Side-chain changes in a minibinder against a DUF7684 protein

The target, a DUF7684 domain-containing protein from Bacteroidota, presents a chemically mixed site. Aromatic and other nonpolar side chains lie among acidic groups and exposed backbone, so a binder has to cover greasy surface without stranding polar atoms that would otherwise bond to water. The structures and binding outcomes here are all computed, and none is measured.

Target sequence, possibly one domain of the protein: MKSIGTYQSRQVFWFDYQQFDLNQLPKKDWLCLATSDIDPNDQKYERFVRHSIETGILEFKGHGKFGEKLHDIFDEIMTQMEVVENHQPVSVMTTWHNDESLADTFWQCFFATCLPETADLDNISIICTDLTGANSSYELKLILERFEDGWIPD

Starting binder, 90 residues: QDLFDLLEEILEEAFGSSGDPSKQRFIHSFARNFILLIEANPDAGSPEIVKKFVDSFRKFAENHGDFDFSSVSDEDFDDLRDVLIEYLDQ

Here is the predicted structure of the unmutated complex.
């Protein structure tokens, strides 16, 4: 994964959704900001969600035109894993952000998270991705630099 | 830590969290994130910045099935915003 930077003790990475190398994702203490302007109801997204739950994702923010559907599918898979497949319960916080700018949802990854008491708060990773395969890593890097200067998005 | 304990008390009174672990997690996260915000942004006391922060956490109350905040109204969040602004003016 490509590093975007570090802010508020949280390391930010870009996950290339087209390459789809799930082994690059963190193994614990991470959040995801996922953007999709395409319908995510497919097996590729289900594989992403299942792997994320198995690797200790703590929070998921669905963004873009299909942000709520990203959230809804995530919750459905989590429930199926717990109730039908007898997976141990997980405490993943999920939200949707369809009508927000990328900068606004990204800001919330630093200042509006609901992490469990067991999380290593000084070692949180933020994984950003786009299900269309678009690459917003440079845009996010510029946004992060503005946060470091005290900018708060609308 | 003293600010965290103060915010926790204010939030527990506002949200009525007696014995509800989900409300406790929300309250602790709210307090922790507010402290992060004011430490990162010395001008965080402006009404607009506090409103944006409170609205962001309202989204957890509205968009997550694990928390039962059906008894917490928009007025409760508005009152909380006003309390936070007043605290920062001191």
């Amino acid at each position: 994964m490509k590093s975007i930077g570090t802010y508020q003790s949280r390391q930010v990475f870009w996950f290339d959704y087209q390459q789809f190398d799930l082994n690059q994702l963190p193994k614990k203490d991470w959040l995801c900001l996922a953007t999709s302007d395409i319908d995510p109801n497919d097996q590729k997204y289900e594989r992403f969600v299942r792997h994320s739950i198995e690797t200790g994702i703590l929070e998921f923010k669905g963004h873009g035109k299909f942000g709520e559907k990203l959230h809804d599918i995530f919750d459905e898979i989590m429930t199926q894993m717990e109730v039908v497949e007898n997976h141990q319960p997980v405490s993943v916080m999920t939200t949707w952000h369809n009508d927000e700018s990328l900068a606004d949802t990204f800001w919330q990854c630093f200042f509006a998270t609901c992490l469990p008491e067991t999380a290593d708060l000084d070692n949180i990773s933020i994984i950003c991705t786009d299900l269309t395969g678009a690459n917003s890593s440079y845009e996010l890097k510029l946004i992060l630099e503005r946060f470091e200067d005290g900018w708060i998005p609308d | 830590q003293d600010l965290f304990d103060l915010l926790e008390e204010i939030l527990e009174e506002a949200f009525g969290s007696s014995g509800d672990p989900s409300k406790q997690r929300f309250i602790h996260s709210f307090a922790r994130n507010f402290i992060l915000l004011i430490e990162a942004n010395p001008d965080a006391g402006s009404p607009e910045i506090v409103k944006k922060f409170v609205d962001s956490f309202r989204k957890f109350a509205e968009n997550h099935g694990d928390f039962d905040f059906s008894s917490v109204s928009d007025e409760d969040f508005d009152d909380l915003r006003d309390v936070l602004i007043e605290y920062l003016d001191q």

In the starting model, the binder's helix 2 runs along target Phe111 to Glu117. Helix 3 lies against target Trp107, Gln108 and Ile152, and the following loop meets the target strand from Met93 to Trp96. Each trial mutates the parent, meaning the best binder so far, and is compared with it.

Trial 1. With L37F, N41S and S56F in the binder, predicted affinity falls. Phe37 in helix 2 adds packing on target Ile152, while Ser41 in the next loop loses even a glancing contact. Phe56 in helix 3 spreads from target Gln108 onto Asp104 and Trp107. Binder Lys52 and Arg32 lose their salt bridges to target Asp104 and Glu117, so the added bulk may come at the expense of charge pairing. The parent stays.

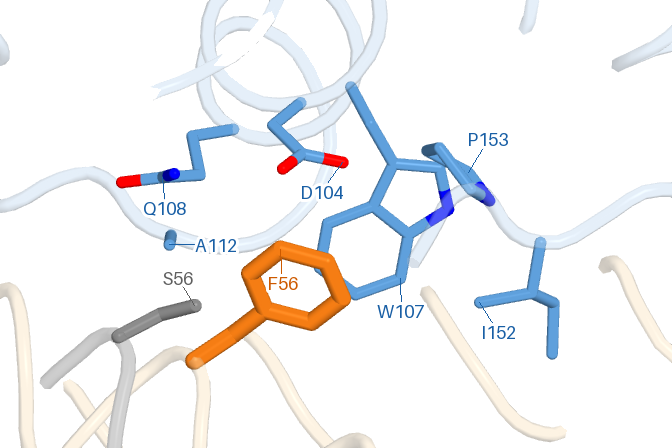
S56F beside target Asp104, Trp107 and Gln108, with the old side chain gray, the new one orange and target residues blue. In every panel, a dashed line is a polar contact in that particular model; a bond that most other predictions lack is treated as absent in the text.

Trial 2. Set against the parent, the K59T, H64Q, D66Q variant is predicted to bind better. Thr59 in helix 3 gives up a salt bridge to target Glu100, and loop residue Gln64 only brushes the strand that histidine held. Gln66, however, hydrogen-bonds to the backbone of target Val92 and packs on Met93, and binder Asn63 gains a backbone-to-backbone bond with target Trp96. A better fit of loop to strand may outweigh the losses. All three mutations carry forward.

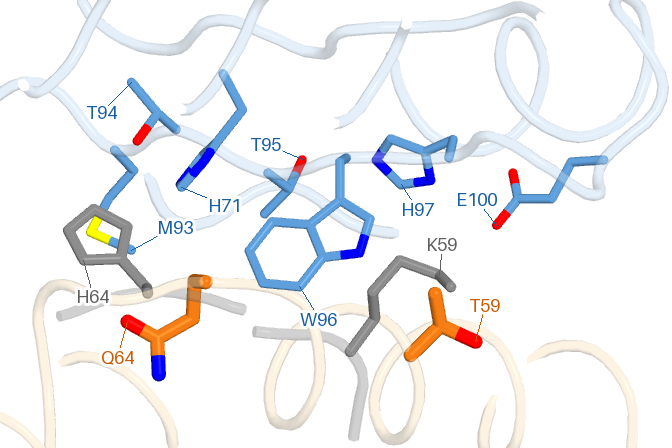
H64Q and K59T with target Met93 to His97 and Glu100.

Trial 3. For L37V with N41H, the computed binding verdict is favorable. The smaller Val37 still packs on target Trp107 and Phe111. Where asparagine barely reached, His41 settles against target Trp107, Phe111, Gly150 and Ile152, and binder Glu48 also gains Ile152. The flat imidazole ring plausibly suits this largely nonpolar patch, although the mutations are not tested separately. Both join the parent.

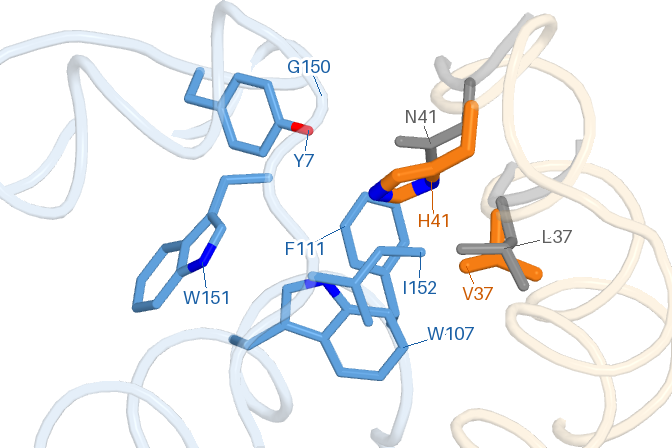
N41H and L37V near target Trp107, Phe111, Gly150 and Ile152.

Trial 4. After E62R and D82A, the modelled interface is plausibly as stable as before. Position 62 in helix 3 only grazes target Trp96 with either charge, and position 82 in helix 4 makes no lasting contact. Binder Arg25 loses its bond to the backbone of target Ser91 without evident cost. Neither mutation is kept.

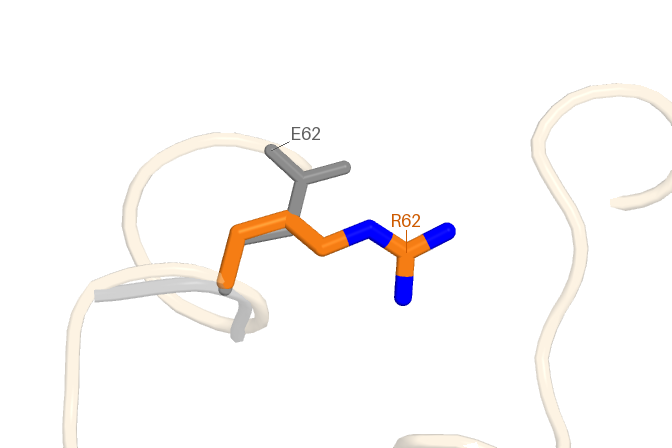
E62R, with no target residue close enough to draw.

Trial 5. Putting in F60S, N63E and Q64L lowers predicted affinity. Phe60 in helix 3 covers target Glu59, Met93, Thr95, Thr113 and Cys114, whereas serine hardly touches the surface. Glu63 packs on target Thr95 and Trp96 but loses the hydrogen bonds to Trp96, and binder Gln66 releases target Val92. Leu64 gains packing on target Met93, apparently too little to compensate. The parent stays.

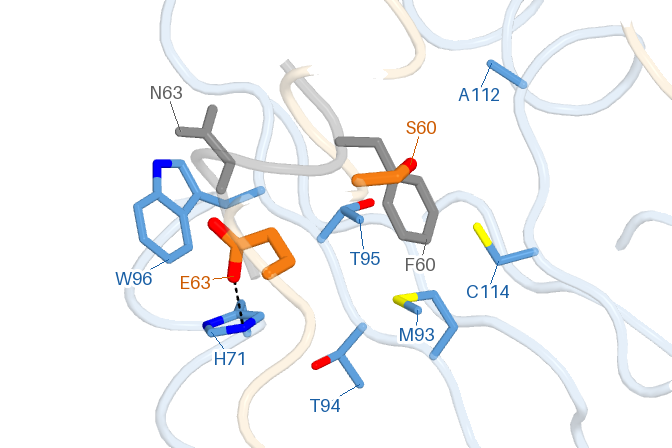
F60S and N63E beside target Met93 to Trp96, Ala112 and Cys114.

Trial 6. The F60Y, N63H variant is indistinguishable from the parent in predicted binding. Tyr60 preserves the ring's packing and adds a hydrogen bond to target Glu59, which may merely replace a bond to water. His63 reproduces asparagine's bonds to the backbone of target Trp96. The parent is retained.

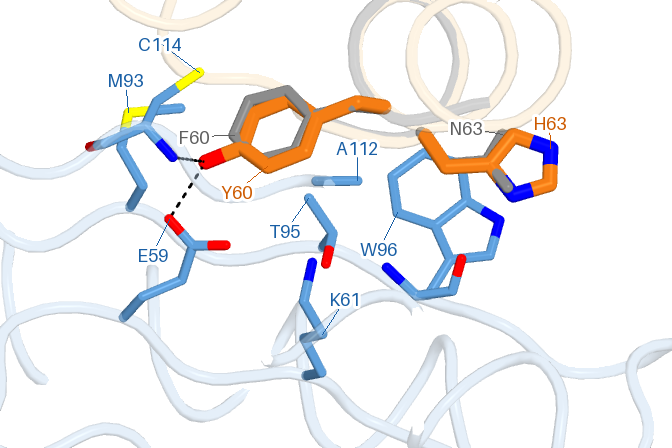
F60Y and N63H with target Glu59, Met93, Thr95 and Trp96.

Trial 7. The computed verdict on S29N with F60T is neutral. In helix 2, Asn29 extends beyond serine's contact with target Cys114 to Thr113 and Leu115, bonding to the Leu115 backbone. Thr60 trades the ring's broad packing for a bond to the backbone of target Ala112. A gain may offset a loss, or the ring may be dispensable. Neither mutation is kept.

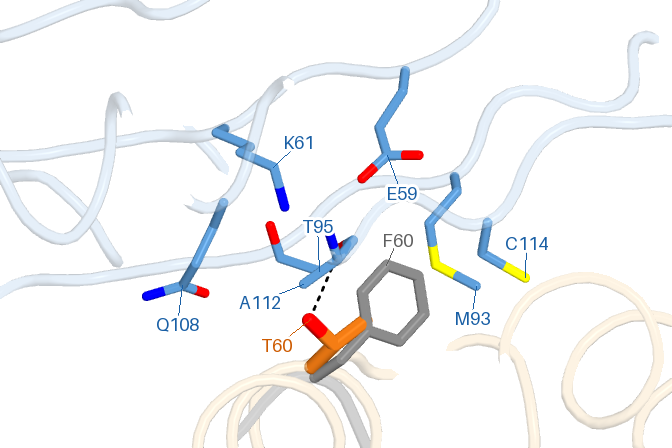
F60T near target Met93, Thr95, Ala112 and Cys114.

Trial 8. With V37Q, E48N, F57L and Q66E, the modelled interface seems about as stable as the parent's. Gln37 keeps valine's packing and adds a bond to the backbone of target Phe111. In helix 3, Asn48 recedes from target Ile152 and Leu57 leaves Ala112, while Glu66 loses its hold on the strand. The contacts do not explain why these losses cost so little. The parent stays.

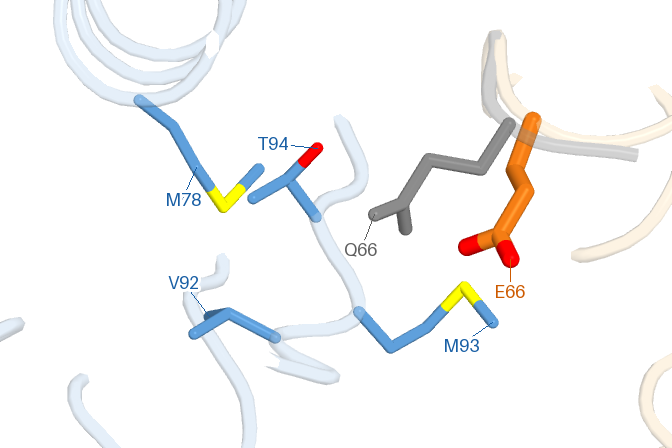
Q66E beside target Val92, Met93 and Thr94.

Trial 9. When H28K, S29N, G65S and F67I go into the binder, predicted affinity rises. Lys28 in helix 2 forms a salt bridge with target Glu117, which histidine only skims in the parent. Asn29 again packs along target Thr113 to Leu115 and bonds to the Leu115 backbone. In the loop, Ser65 brushes target His71 and Asp75, and Ile67 takes over phenylalanine's packing on Met93. The new polar pairings are a likely source of the gain, though neither is isolated. All four mutations carry forward.

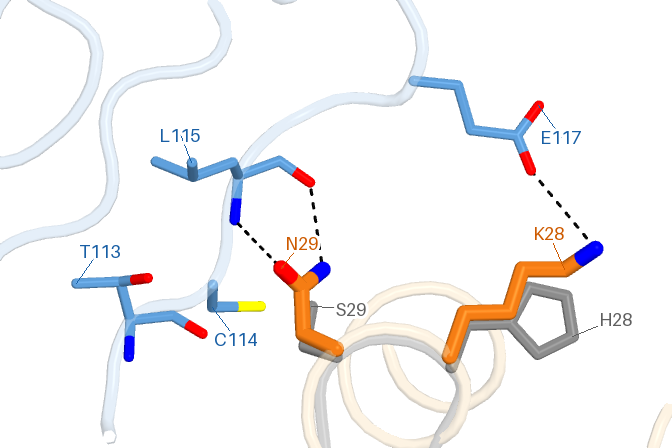
S29N and H28K with target Thr113, Cys114, Leu115 and Glu117.

Trial 10. Against the parent, the A40W, N63M, Q64K, S65L variant is predicted to bind far worse. Trp40 in helix 2 reaches past target Phe111 to Tyr7 and Gln8, while binder His41 loses target Trp107. Lys64 gains hydrogen bonds and a salt bridge to target Asp75, and Leu65 makes only glancing contact. Met63 packs on target Trp96 but no longer bonds to its backbone. Those lost bonds, or crowding at position 40, may outweigh the gains. The parent stays.

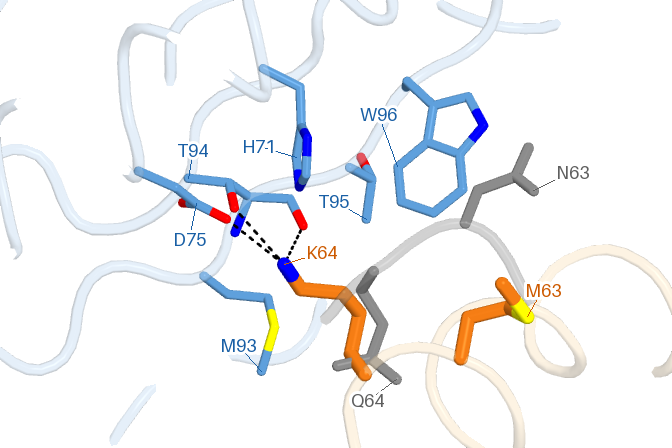
Q64K and N63M near target His71, Asp75 and Trp96.

Trial 11. For L36D with D43G, the computed verdict is strongly unfavorable. Asp36 in helix 2 loses leucine's packing on target Phe111, and loop position 43 has no steady contact before or after. The salt bridge from binder Lys28 to target Glu117 also goes. A carboxylate is a poor partner for an aromatic face, but glycine could also loosen the loop, so the cause is unresolved. Both mutations are dropped.

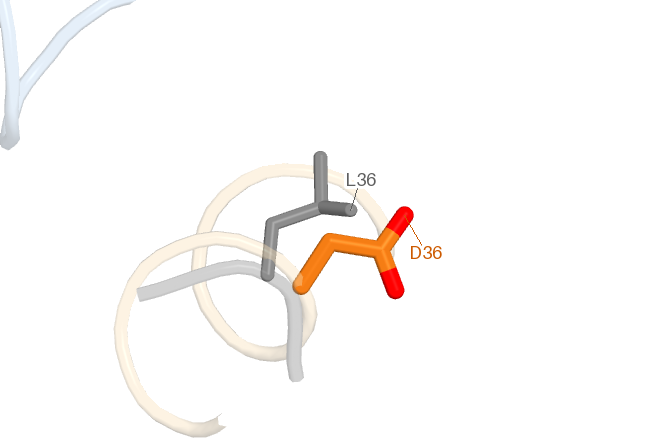
L36D, with the old binder laid onto the new pose and no target residue close enough to draw.

Trial 12. After H41L, N63A, Q66E and I67E, the modelled interface is plausibly much less stable. Leu41 keeps target Gly150 and Ile152 but loses Trp107 and Phe111. Ala63 retains the main-chain pairing with target Trp96 without the side-chain bond. Glu66 releases the target Val92 backbone, Glu67 leaves Met93, and binder Arg25 loses its bonds to target Ser91 and Cys114. The damage is too widespread to assign, and the parent stays.

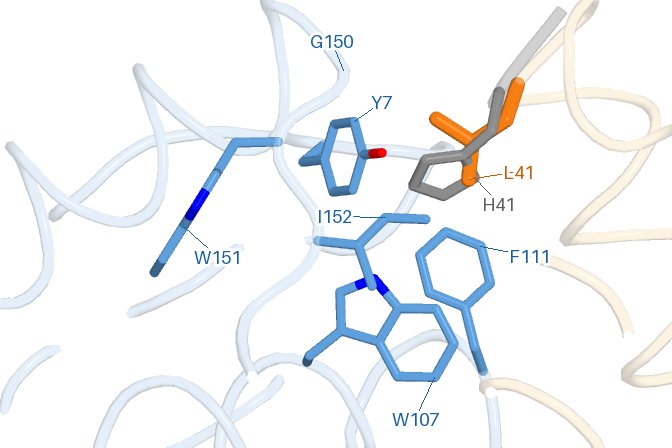
H41L beside target Trp107, Phe111, Gly150 and Ile152.

Trial 13. With L36D and I38V in the binder, predicted affinity holds. This time Asp36 stays against target Phe111, and position 38 in helix 2 makes no steady contact with either side chain. Aspartate can thus be tolerated at 36, suggesting that the loss in trial 11 involves D43G, alone or in combination. The parent is unchanged.

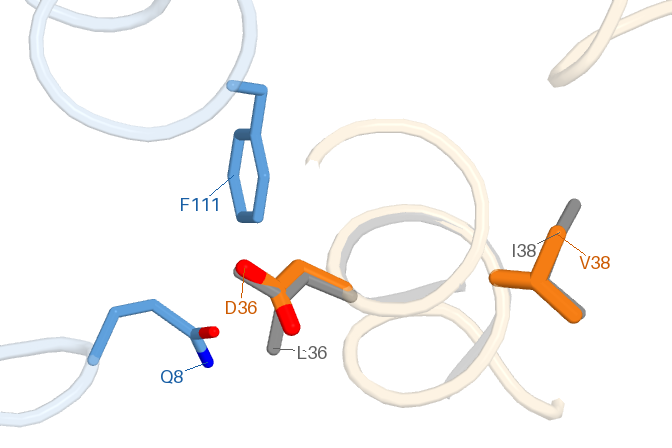
L36D and I38V with target Gln8 and Phe111.

Trial 14. The I38V, G45T, S56A variant matches the parent in predicted binding. Val38 and loop residue Thr45 stay off the target, like the residues they replace. Ala56 packs on target Gln108 as serine does, so the hydroxyl appears unnecessary. None is kept.

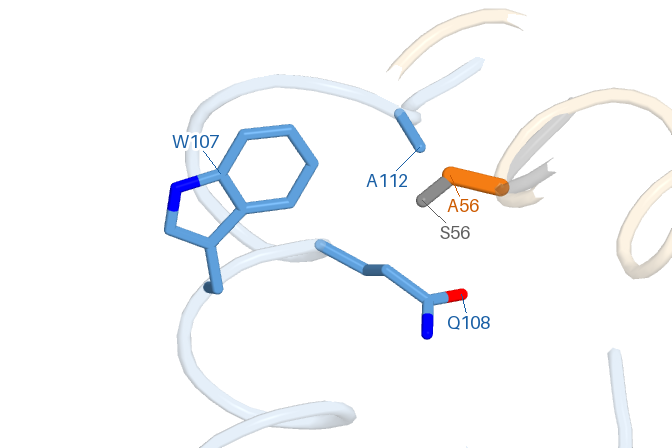
S56A near target Trp107, Gln108 and Ala112.

Trial 15. The computed verdict on R25K, N33R, V37I and S56Y is strongly unfavorable. In helix 2, Lys25 bonds to target Ser91 but loses arginine's bond to the Cys114 backbone and its packing on Leu115 and Pro116. Arg33 swaps a backbone bond to target Thr113 for one to Phe110 and brings its charge near target Arg10, where repulsion is likely. Ile37 packs much as valine does. Tyr56 reaches target Asp104 and Trp107, but binder Ile49, Lys52 and Phe57 shed contacts, suggesting that bulk displaces helix 3. The parent stays.

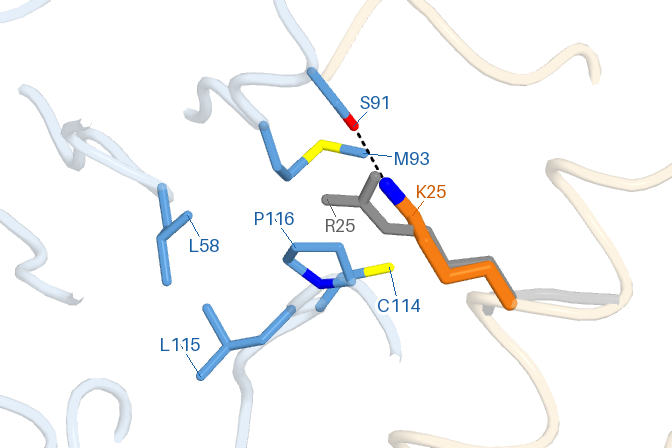
R25K with target Ser91, Cys114, Leu115 and Pro116.

Trial 16. After K28A, N33D, A40K and Q64E, the modelled interface is plausibly less stable. Ala28 cannot pair with target Glu117. Lys40 exchanges target Phe111 for Gln8, and binder His41 again loses target Trp107. Asp33 keeps asparagine's contacts, and Glu64 remains marginal, so the changes at 28 and 40 are the likelier causes. None carries forward.

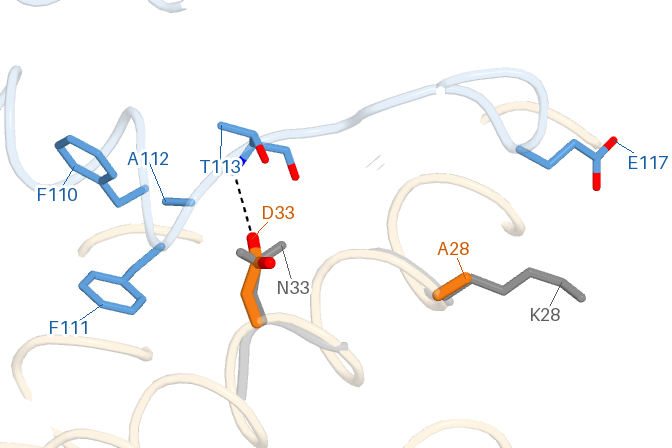
N33D and K28A near target Phe111, Thr113 and Glu117.

Trial 17. Introducing N29I, A40N, K52A and E62Q sharply lowers predicted affinity. Lys52 in helix 3 lays its aliphatic chain on target Trp107, Ile152 and Pro153 while bonding to Asp104 and the Pro153 backbone, and alanine forfeits nearly all of this. Ile29 keeps only target Cys114, and binder Arg25 loses its backbone partners. Asn40 adds a bond to target Gln8, while Gln62 stays peripheral. Both helices lose anchoring, which probably explains the drop. The parent stays.

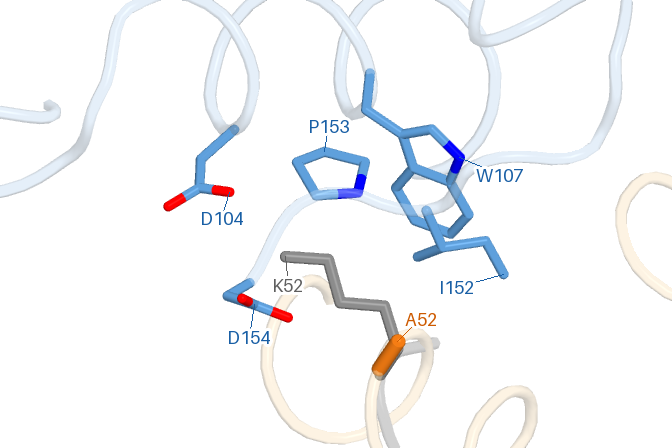
K52A beside target Asp104, Trp107, Ile152 and Pro153.

Trial 18. Compared with the parent, the A14M, S56A, E62R variant is predicted to bind about equally well. Position 14 in helix 1 stays off the target, Ala56 again packs on target Gln108, and Arg62 only grazes Trp96. Binder Leu36 slips off target Phe111 with no apparent penalty. The parent is retained.

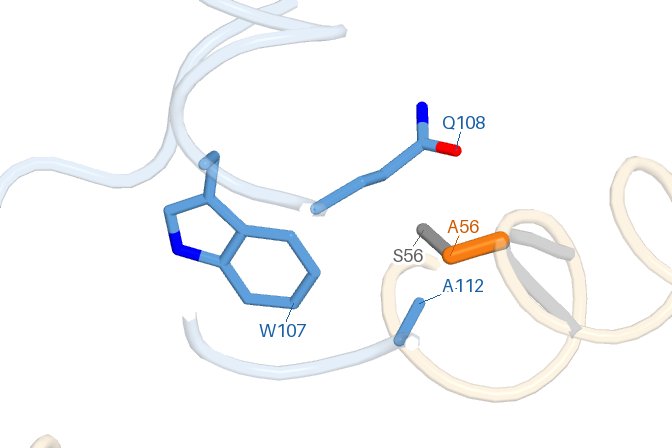
S56A with target Trp107, Gln108 and Ala112.

The best design comes from trial 9 and carries H28K, S29N, L37V, N41H, K59T, H64Q, G65S, D66Q and F67I. It is predicted to bind far better than the starting binder, and its interface is modelled with confidence.

Final binder: QDLFDLLEEILEEAFGSSGDPSKQRFIKNFARNFILVIEAHPDAGSPEIVKKFVDSFRTFAENQSQIDFSSVSDEDFDDLRDVLIEYLDQ

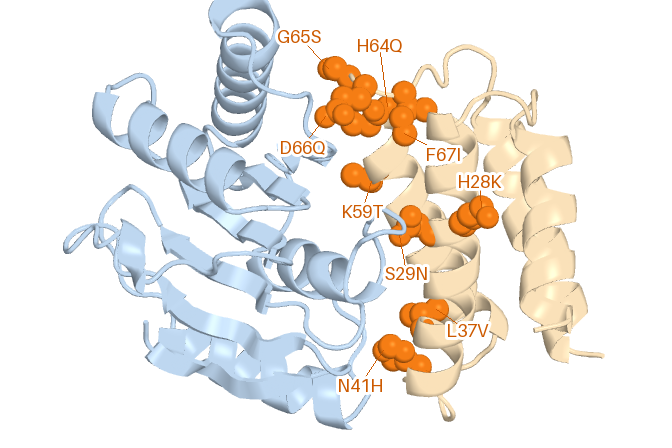
The whole final complex, with the target pale blue, the binder pale orange and the side chains that differ from the start as orange spheres.

The predictions favor a binder that combines compact packing with bonds to exposed backbone, although the grouped mutations make each single preference an inference. Along target Thr113 to Glu117, they favor arginine at binder position 25, lysine at 28 and asparagine at 29 and 33. Around target Trp107, Phe111 and Ile152, they favor a modest side chain such as valine at 37, alanine at 40 and histidine at 41, with Lys52 supplying both packing and a charge for target Asp104.

On the target strand, the favored arrangement has asparagine or histidine at binder position 63 bonding to the Trp96 backbone, with nonpolar cover for Met93 from position 67. An aromatic ring at 60 and glutamine at 66 also fit, though each can be replaced in some combinations. Positions 14, 38, 45, 62 and 82 appear tolerant.

Predicted losses accompany aromatic bulk at binder position 56, larger residues at 40, positive charge at 33, glycine at 43, alanine at 52 and the loss of side-chain hydrogen bonding at 63. The models favor avoiding these, and adding contact only where the existing anchors stay in place.